Researcher: The target is a PEGA domain-containing protein from Actinoplanes, possibly just one domain of it: MTVIATLLVEGPPRSLAVLARAFTITVDGQVKGKVRAGRRLALALPPGAHSVQARDGVQAGPPLPVRLGPGLTTRIRVNRDGAGRPHLTETGPG

The starting antibody Fv, numbered sequentially along each chain, is: VH: EVQLVESGGGLVQPGGSLRLSCAASGFTIDDYYIHWVRQAPGKGLEWVAYINVDQDSKSYADSVKGRFTISADTSKNTAYLQMNSLRAEDTAVYYCARNPGDEDIYYYGGLNGQFAYWGQGTLVTVSS VL: DIQMTQSPSSLSASVGDRVTITCRASQSIYNFLAWYQQKPGKAPKLLIYSASSLQSGVPSRFSGSRSGTDFTLTISSLQPEDFATYYCQQGYDTPYTFGQGTKVEIK

Predicted structure:
Amino acid sequence: MTVIATLLVEGPPRSLAVLARAFTITVDGQVKGKVRAGRRLALALPPGAHSVQARDGVQAGPPLPVRLGPGLTTRIRVNRDGAGRPHLTETGPG
Amino acid sequence: EVQLVESGGGLVQPGGSLRLSCAASGFTIDDYYIHWVRQAPGKGLEWVAYINVDQDSKSYADSVKGRFTISADTSKNTAYLQMNSLRAEDTAVYYCARNPGDEDIYYYGGLNGQFAYWGQGTLVTVSS
Amino acid sequence: DIQMTQSPSSLSASVGDRVTITCRASQSIYNFLAWYQQKPGKAPKLLIYSASSLQSGVPSRFSGSRSGTDFTLTISSLQPEDFATYYCQQGYDTPYTFGQGTKVEIK
Repeated sequence: MTVIATLLVEGPPRSLAVLARAFTITVDGQVKGKVRAGRRLALALPPGAHSVQARDGVQAGPPLPVRLGPGLTTRIRVNRDGAGRPHLTETGPG
Repeated sequence: EVQLVESGGGLVQPGGSLRLSCAASGFTIDDYYIHWVRQAPGKGLEWVAYINVDQDSKSYADSVKGRFTISADTSKNTAYLQMNSLRAEDTAVYYCARNPGDEDIYYYGGLNGQFAYWGQGTLVTVSS
Repeated sequence: DIQMTQSPSSLSASVGDRVTITCRASQSIYNFLAWYQQKPGKAPKLLIYSASSLQSGVPSRFSGSRSGTDFTLTISSLQPEDFATYYCQQGYDTPYTFGQGTKVEIK
């Protein structure tokens, strides 16, 4: 019996510059939802390896490989790099 | 607290149109999945449609696709179901419902398809 | 579409009885299954979400469990207010689908 994994995608802190657009989140090439500043997107996904990417309209960030454990939550955050491109980072456990 | 109130039901001829309203209070509808679920007299429950404004997402059951349109008016905190080309089999009590969960988190494949809060329903009768 | 096969369609029980209602999904839905109670003339009420989580305000005599694609609602000791119709519903993928219901009647 397979136990679903959770990928939690956190938007950046709320600001006027970020309120204009949501980030579109794709997993393994499929759109899974949008995340806005100050919001979170919780994705129920099969355990194992996945490739996650964020887009803000015309710009796509580099894919982030993640490995999801059954019944576990993996946290990632959407940021922008110095060029303003979406950028995903895995946030570590405290 | 969290409340959903449906209105707009009534008697309508086959082929006619009707718009149902789901007025929400105690939360901002943009942040949640708002569903329509119907129940024909003496029958079970059938999911009809959902909208999530924040996710820019809508979905419809095949039985109503092309005839019904779900929408929301953020300024009135109200969701709507526009029903066109009505048929006898559309006769039912129509409920609106909201998923469980927190206002600042969207759940895919999880809580968004489960219905924690329901209105009292509004009856739509399609009859000649 | 995901079919939910619920059984039995009706049952008769006495106050104090242990009642078990089952629901089978036609494919994997993981734990994305809800149980609802509905009394005549009223909207459904969520009892159990995510297969086994008890909704706030629901008495602890209600419980849910999962084994693969088979799901069970248990009422450990039936009370007079529990005579109602019960529905399972999968929330994994659209169209969201319900079982046909189980009417629990007084014996």

Modeller: Every structure and binding outcome here is a computed prediction, not a measurement.

Researcher: What does VH Y106R in CDR-H3 do?

Modeller: It is predicted to weaken binding. VH Y106 lies against target L41 and forms backbone hydrogen bonds with target R40 and A42, like a neighbouring strand. The arginine variant cannot be placed reliably, perhaps because it brings positive charge near target R39 and R40.

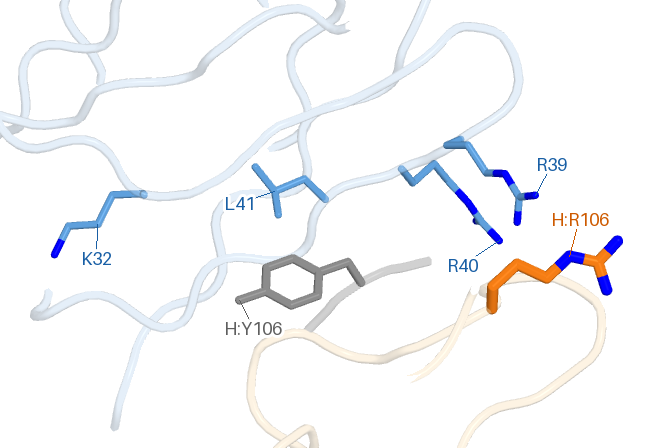
VH Y106R overlaid on the parent's pose near target R39, R40 and L41, with the old side chain gray, the new orange and target residues blue. Only one of the repeated predictions is pictured each time, with dashes for its possible hydrogen bonds; the discussion ignores those that don't recur across predictions.

Researcher: And VH Y107K with Y108H, further along that loop?

Modeller: The variant ranks worse. VH Y107 rests on target A42, while VH Y108 touches target K32 and L43 and pairs its backbone with A42 and A44. The new pose is uncertain. More polar side chains may suit this largely nonpolar stretch poorly.

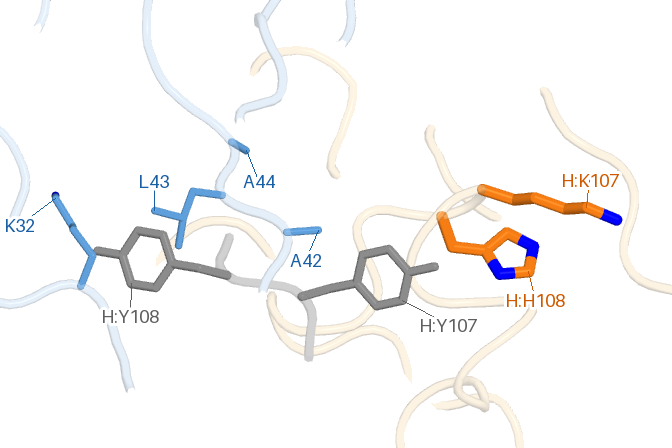
VH Y107K and Y108H overlaid on the parent's pose beside target K32, A42, L43 and A44.

Researcher: What about VH D104W with I105L?

Modeller: Predicted affinity is about unchanged. VH D104 has a backbone hydrogen bond and a salt bridge with target R40, whereas tryptophan only grazes R39 and R40. Leucine keeps the isoleucine's contact with target R40 but not A42. The contacts don't explain why these losses cost so little.

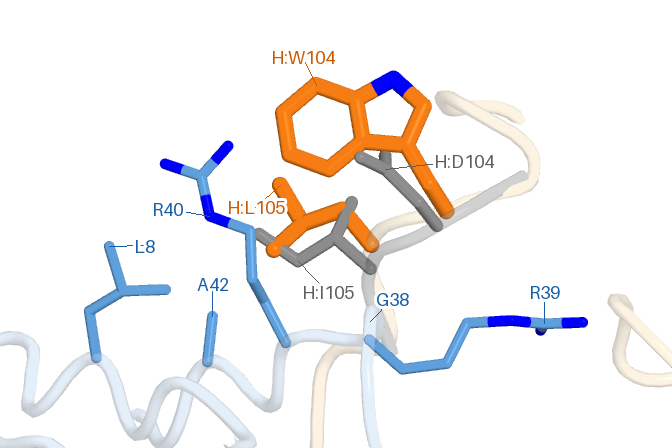
VH D104W and I105L near target R39, R40 and A42.

Researcher: How does VH Q55E in CDR-H2 fare with VL Y92L in CDR-L3?

Modeller: Together they are predicted to impair binding. VH Q55 leans on target K34 and hydrogen-bonds to its backbone, while VL Y92 has no consistent contact. The variant's pose is unresolved, and either edit could be responsible.

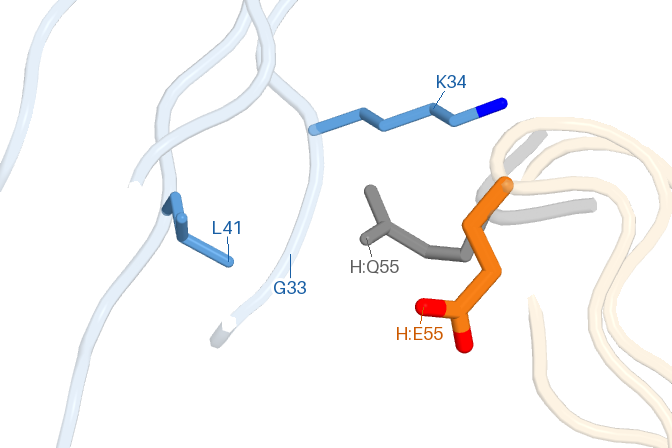
VH Q55E overlaid on the parent's pose near target G33 and K34.

Researcher: What happens with VH I105P?

Modeller: Predicted affinity falls, and no dependable pose emerges. VH I105 sits against target R40 and A42, between residues that bond to the target's backbone. Proline restricts the main chain and lacks an amide hydrogen, so it may distort that pairing.

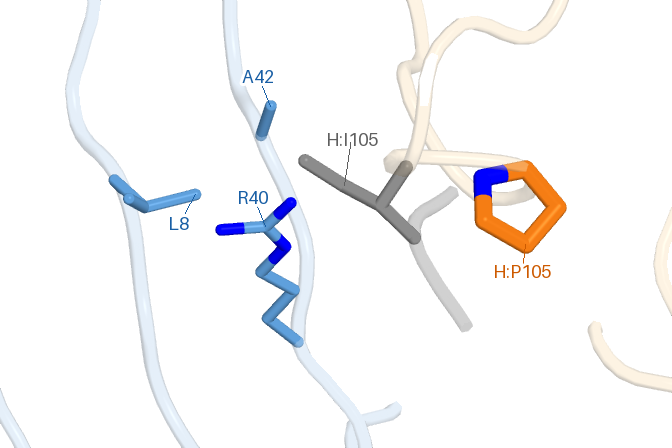
VH I105P near target L8, R40 and A42.

Researcher: And VH Y106T with Y108I?

Modeller: This variant ranks far better and becomes the parent. Both positions keep their backbone bonds. VH T106 still touches target L41 and adds a hydrogen bond to R39. VH I108 trades target K32 for L41 while keeping L43. Both are beta-branched residues, which favor strand geometry and may steady the pairing, though the credit belongs to the pair.

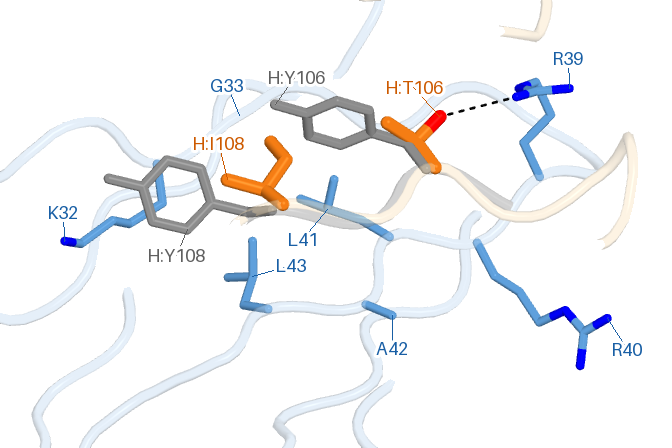
VH Y106T and Y108I beside target K32, R39, L41 and L43.

Researcher: What does VH D54E in CDR-H2 do?

Modeller: It ranks level with the parent. VH D54 forms salt bridges with target R36 and R39, plus a backbone hydrogen bond to R36. Glutamate retains only the R39 bridge, and VH D56 loses its bridge to target K34. Keeping an acid near these arginines may be enough.

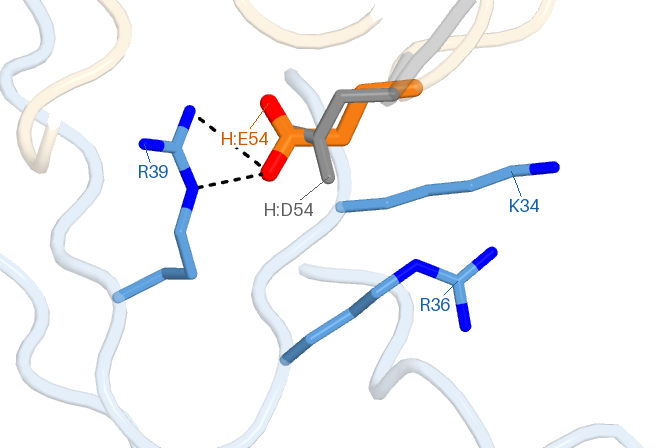
VH D54E near target K34, R36 and R39.

Researcher: What about VH T106Y with N112F, both in CDR-H3?

Modeller: Predicted affinity falls sharply, leaving the pose in doubt. Restoring tyrosine removes the threonine hydroxyl that bonds to target R39, a plausible cost. VH N112 makes no lasting target contact, but phenylalanine there could disturb the loop, so the cause stays open.

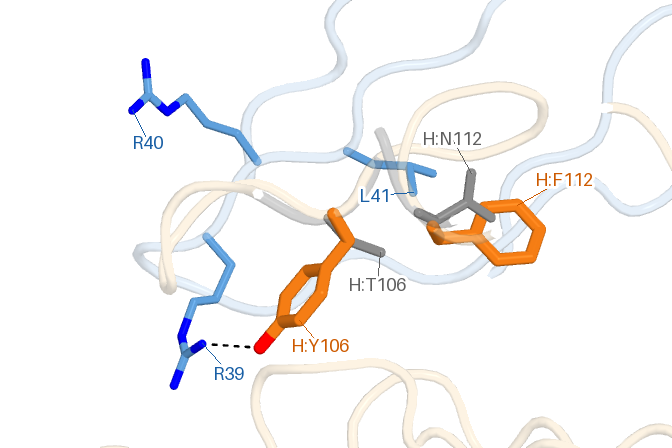
VH T106Y and N112F with target R39, R40 and L41.

Researcher: And VH D104S?

Modeller: Binding is predicted to stay much the same. Serine keeps the backbone pairing with target R40 and replaces the salt bridge with a hydrogen bond. As with tryptophan earlier, the charge here seems dispensable.

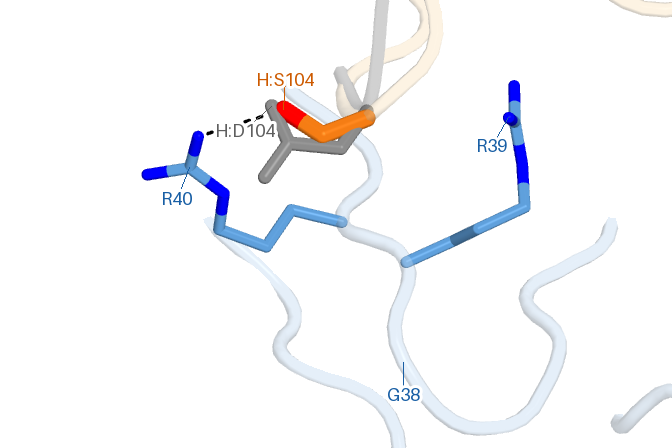
VH D104S beside target R39 and R40.

Researcher: How does VH I108T do with VL F32W in CDR-L1?

Modeller: The pair is predicted to weaken binding. VH T108 preserves the backbone bonds but loses the isoleucine's packing against target L41 and L43. VL W32 touches target I4 and A44, just as phenylalanine does. The lost hydrophobic contact is the likelier cause, though the larger ring may contribute.

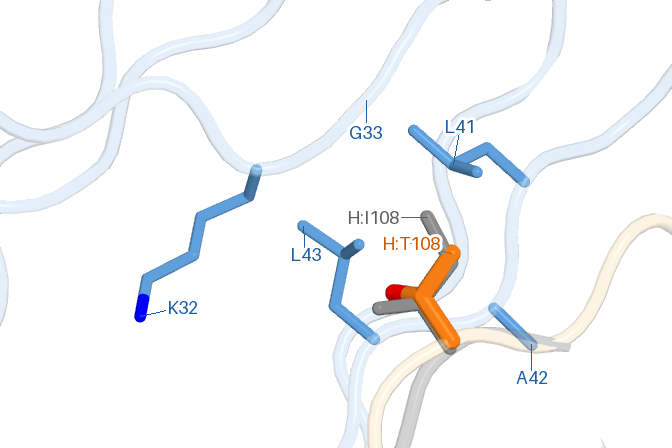
VH I108T near target L41, A42 and L43.

Researcher: What about VH K58T in CDR-H2 with VH I108Y?

Modeller: That ranks far worse. Neither residue at VH 58 engages the target consistently. VH Y108 keeps the backbone bonds and target L43, but returns to K32 and abandons L41. This suggests isoleucine fits the leucine patch better, although an indirect effect of VH K58T remains possible.

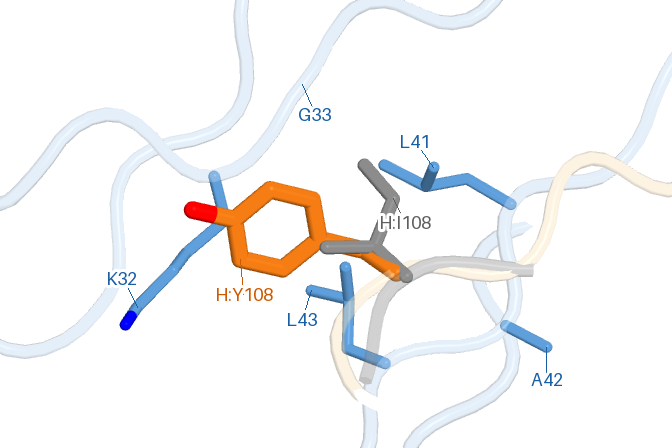
VH I108Y near target K32, L41 and L43.

Researcher: And VH D54E together with D56E?

Modeller: Predicted affinity hardly moves. VH E54 again holds target R39 and releases R36, while VH E56 bridges to target K34 as the aspartate does. This basic patch appears to accept either length of acid.

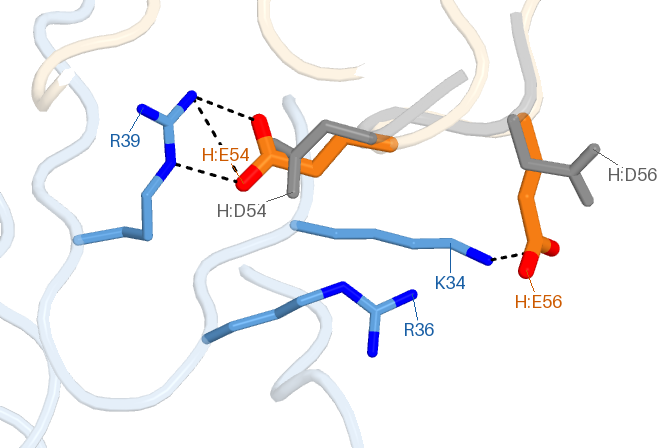
VH D54E and D56E near target K34, R36 and R39.

Researcher: What does VH D54L do?

Modeller: It is predicted to impair binding. Leucine rests against target R36 but cannot form the aspartate's salt bridges, and the bridge from VH D56 to target K34 disappears. That bridge also goes with the tolerated VH D54E, so losing the charge at VH 54 is the likelier explanation.

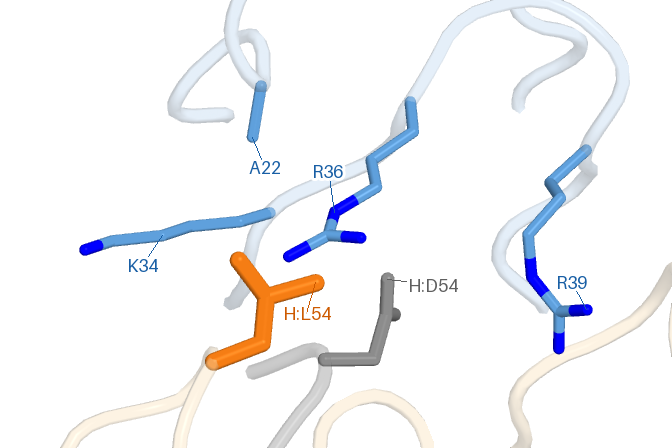
VH D54L near target K34, R36 and R39.

Researcher: What about VH Q55E alone?

Modeller: Predicted affinity falls steeply, and the complex cannot be modelled with confidence. Glutamine's amide can donate a hydrogen bond to the backbone of target K34, which charged glutamate cannot. Losing that donor probably outweighs any attraction to the lysine.

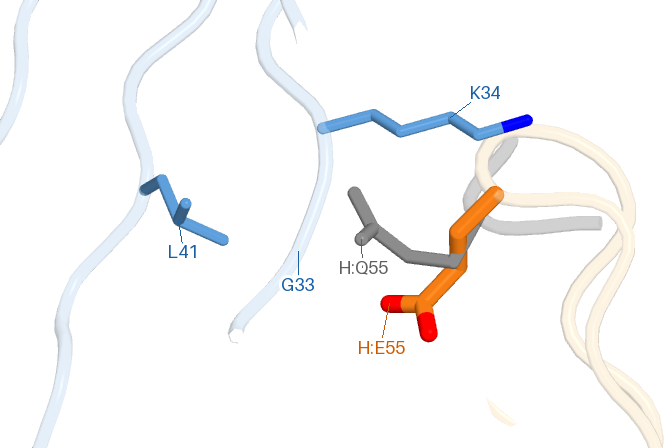
VH Q55E overlaid on the parent's pose beside target G33, K34 and L41.

Researcher: And VL F32L?

Modeller: It is predicted to strengthen binding and is carried forward. Leucine keeps target I4 but gives up A44. Neighbouring VL N31 now touches target V3 and hydrogen-bonds to the backbone of I4, while VH D54 loses its bridge to target R39. The smaller side chain may let CDR-L1 settle closer to the target's N-terminal segment.

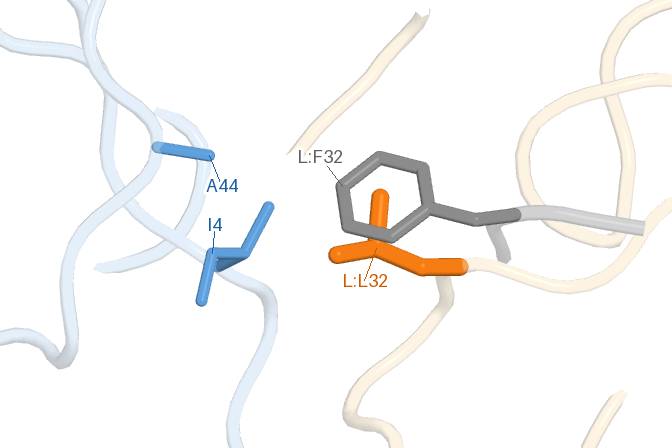
VL F32L beside target I4 and A44.

Researcher: What happens with VL Y30R in the same loop?

Modeller: The variant ranks far worse. VL Y30 lies against target T2, I4 and P46, whereas arginine keeps only I4. VL N31 and L32 also lose their contacts, and a new backbone hydrogen bond from VH D31 to target R39 does not compensate. The ring probably anchors CDR-L1 on this mostly nonpolar surface.

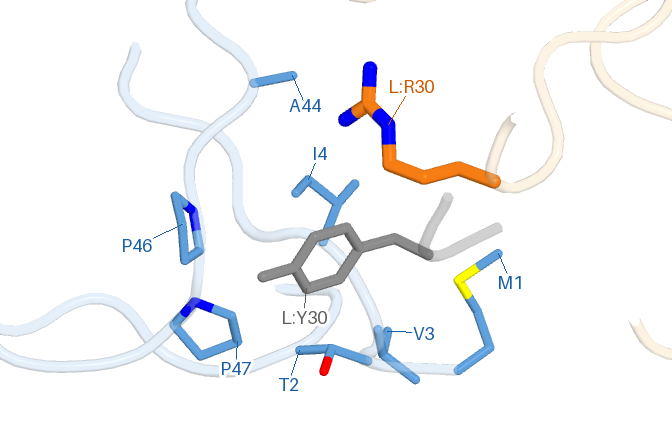
VL Y30R near target T2, V3, I4 and P46.

Researcher: Which design is best overall?

Modeller: The one carrying VH Y106T, VH Y108I and VL F32L. It ranks far better than the start and has a confidently predicted interface: VH: EVQLVESGGGLVQPGGSLRLSCAASGFTIDDYYIHWVRQAPGKGLEWVAYINVDQDSKSYADSVKGRFTISADTSKNTAYLQMNSLRAEDTAVYYCARNPGDEDITYIGGLNGQFAYWGQGTLVTVSS VL: DIQMTQSPSSLSASVGDRVTITCRASQSIYNLLAWYQQKPGKAPKLLIYSASSLQSGVPSRFSGSRSGTDFTLTISSLQPEDFATYYCQQGYDTPYTFGQGTKVEIK

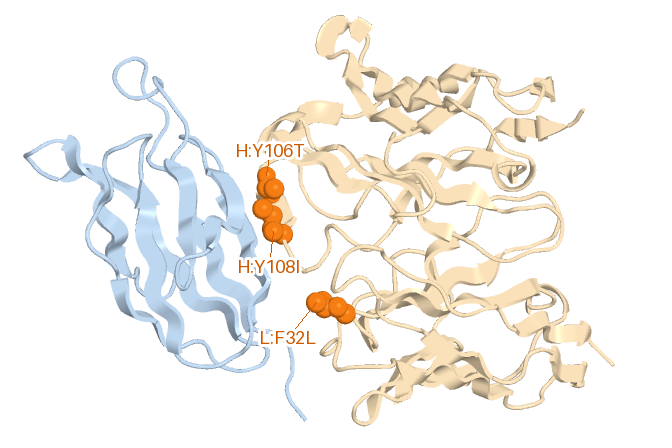
The final complex, with the target pale blue, the binder pale orange and side chains that differ from the start as orange spheres.

Researcher: So what does this target want from a binder?

Modeller: The predictions favor a CDR-H3 that pairs its backbone with target R40, A42 and A44. Along it, they favor threonine at VH 106, reaching target R39, together with isoleucine at VH 108, covering target L41 and L43. VH 104 is permissive.

At the target's basic loop, they favor an acid at VH 54 for R36 or R39, with VH D31 also meeting R39, and a neutral hydrogen-bond donor at VH 55 for the K34 backbone. At the target's N-terminus, they favor tyrosine at VL 30 and leucine at VL 32, with VL N31 bonding to the I4 backbone.

The single edits to avoid are proline at VH 105, arginine at VH 106 or VL 30, leucine at VH 54 and glutamate at VH 55. Tyrosine at VH 106 and aromatic or polar residues at VH 108 also look unfavorable, though that evidence comes from paired edits.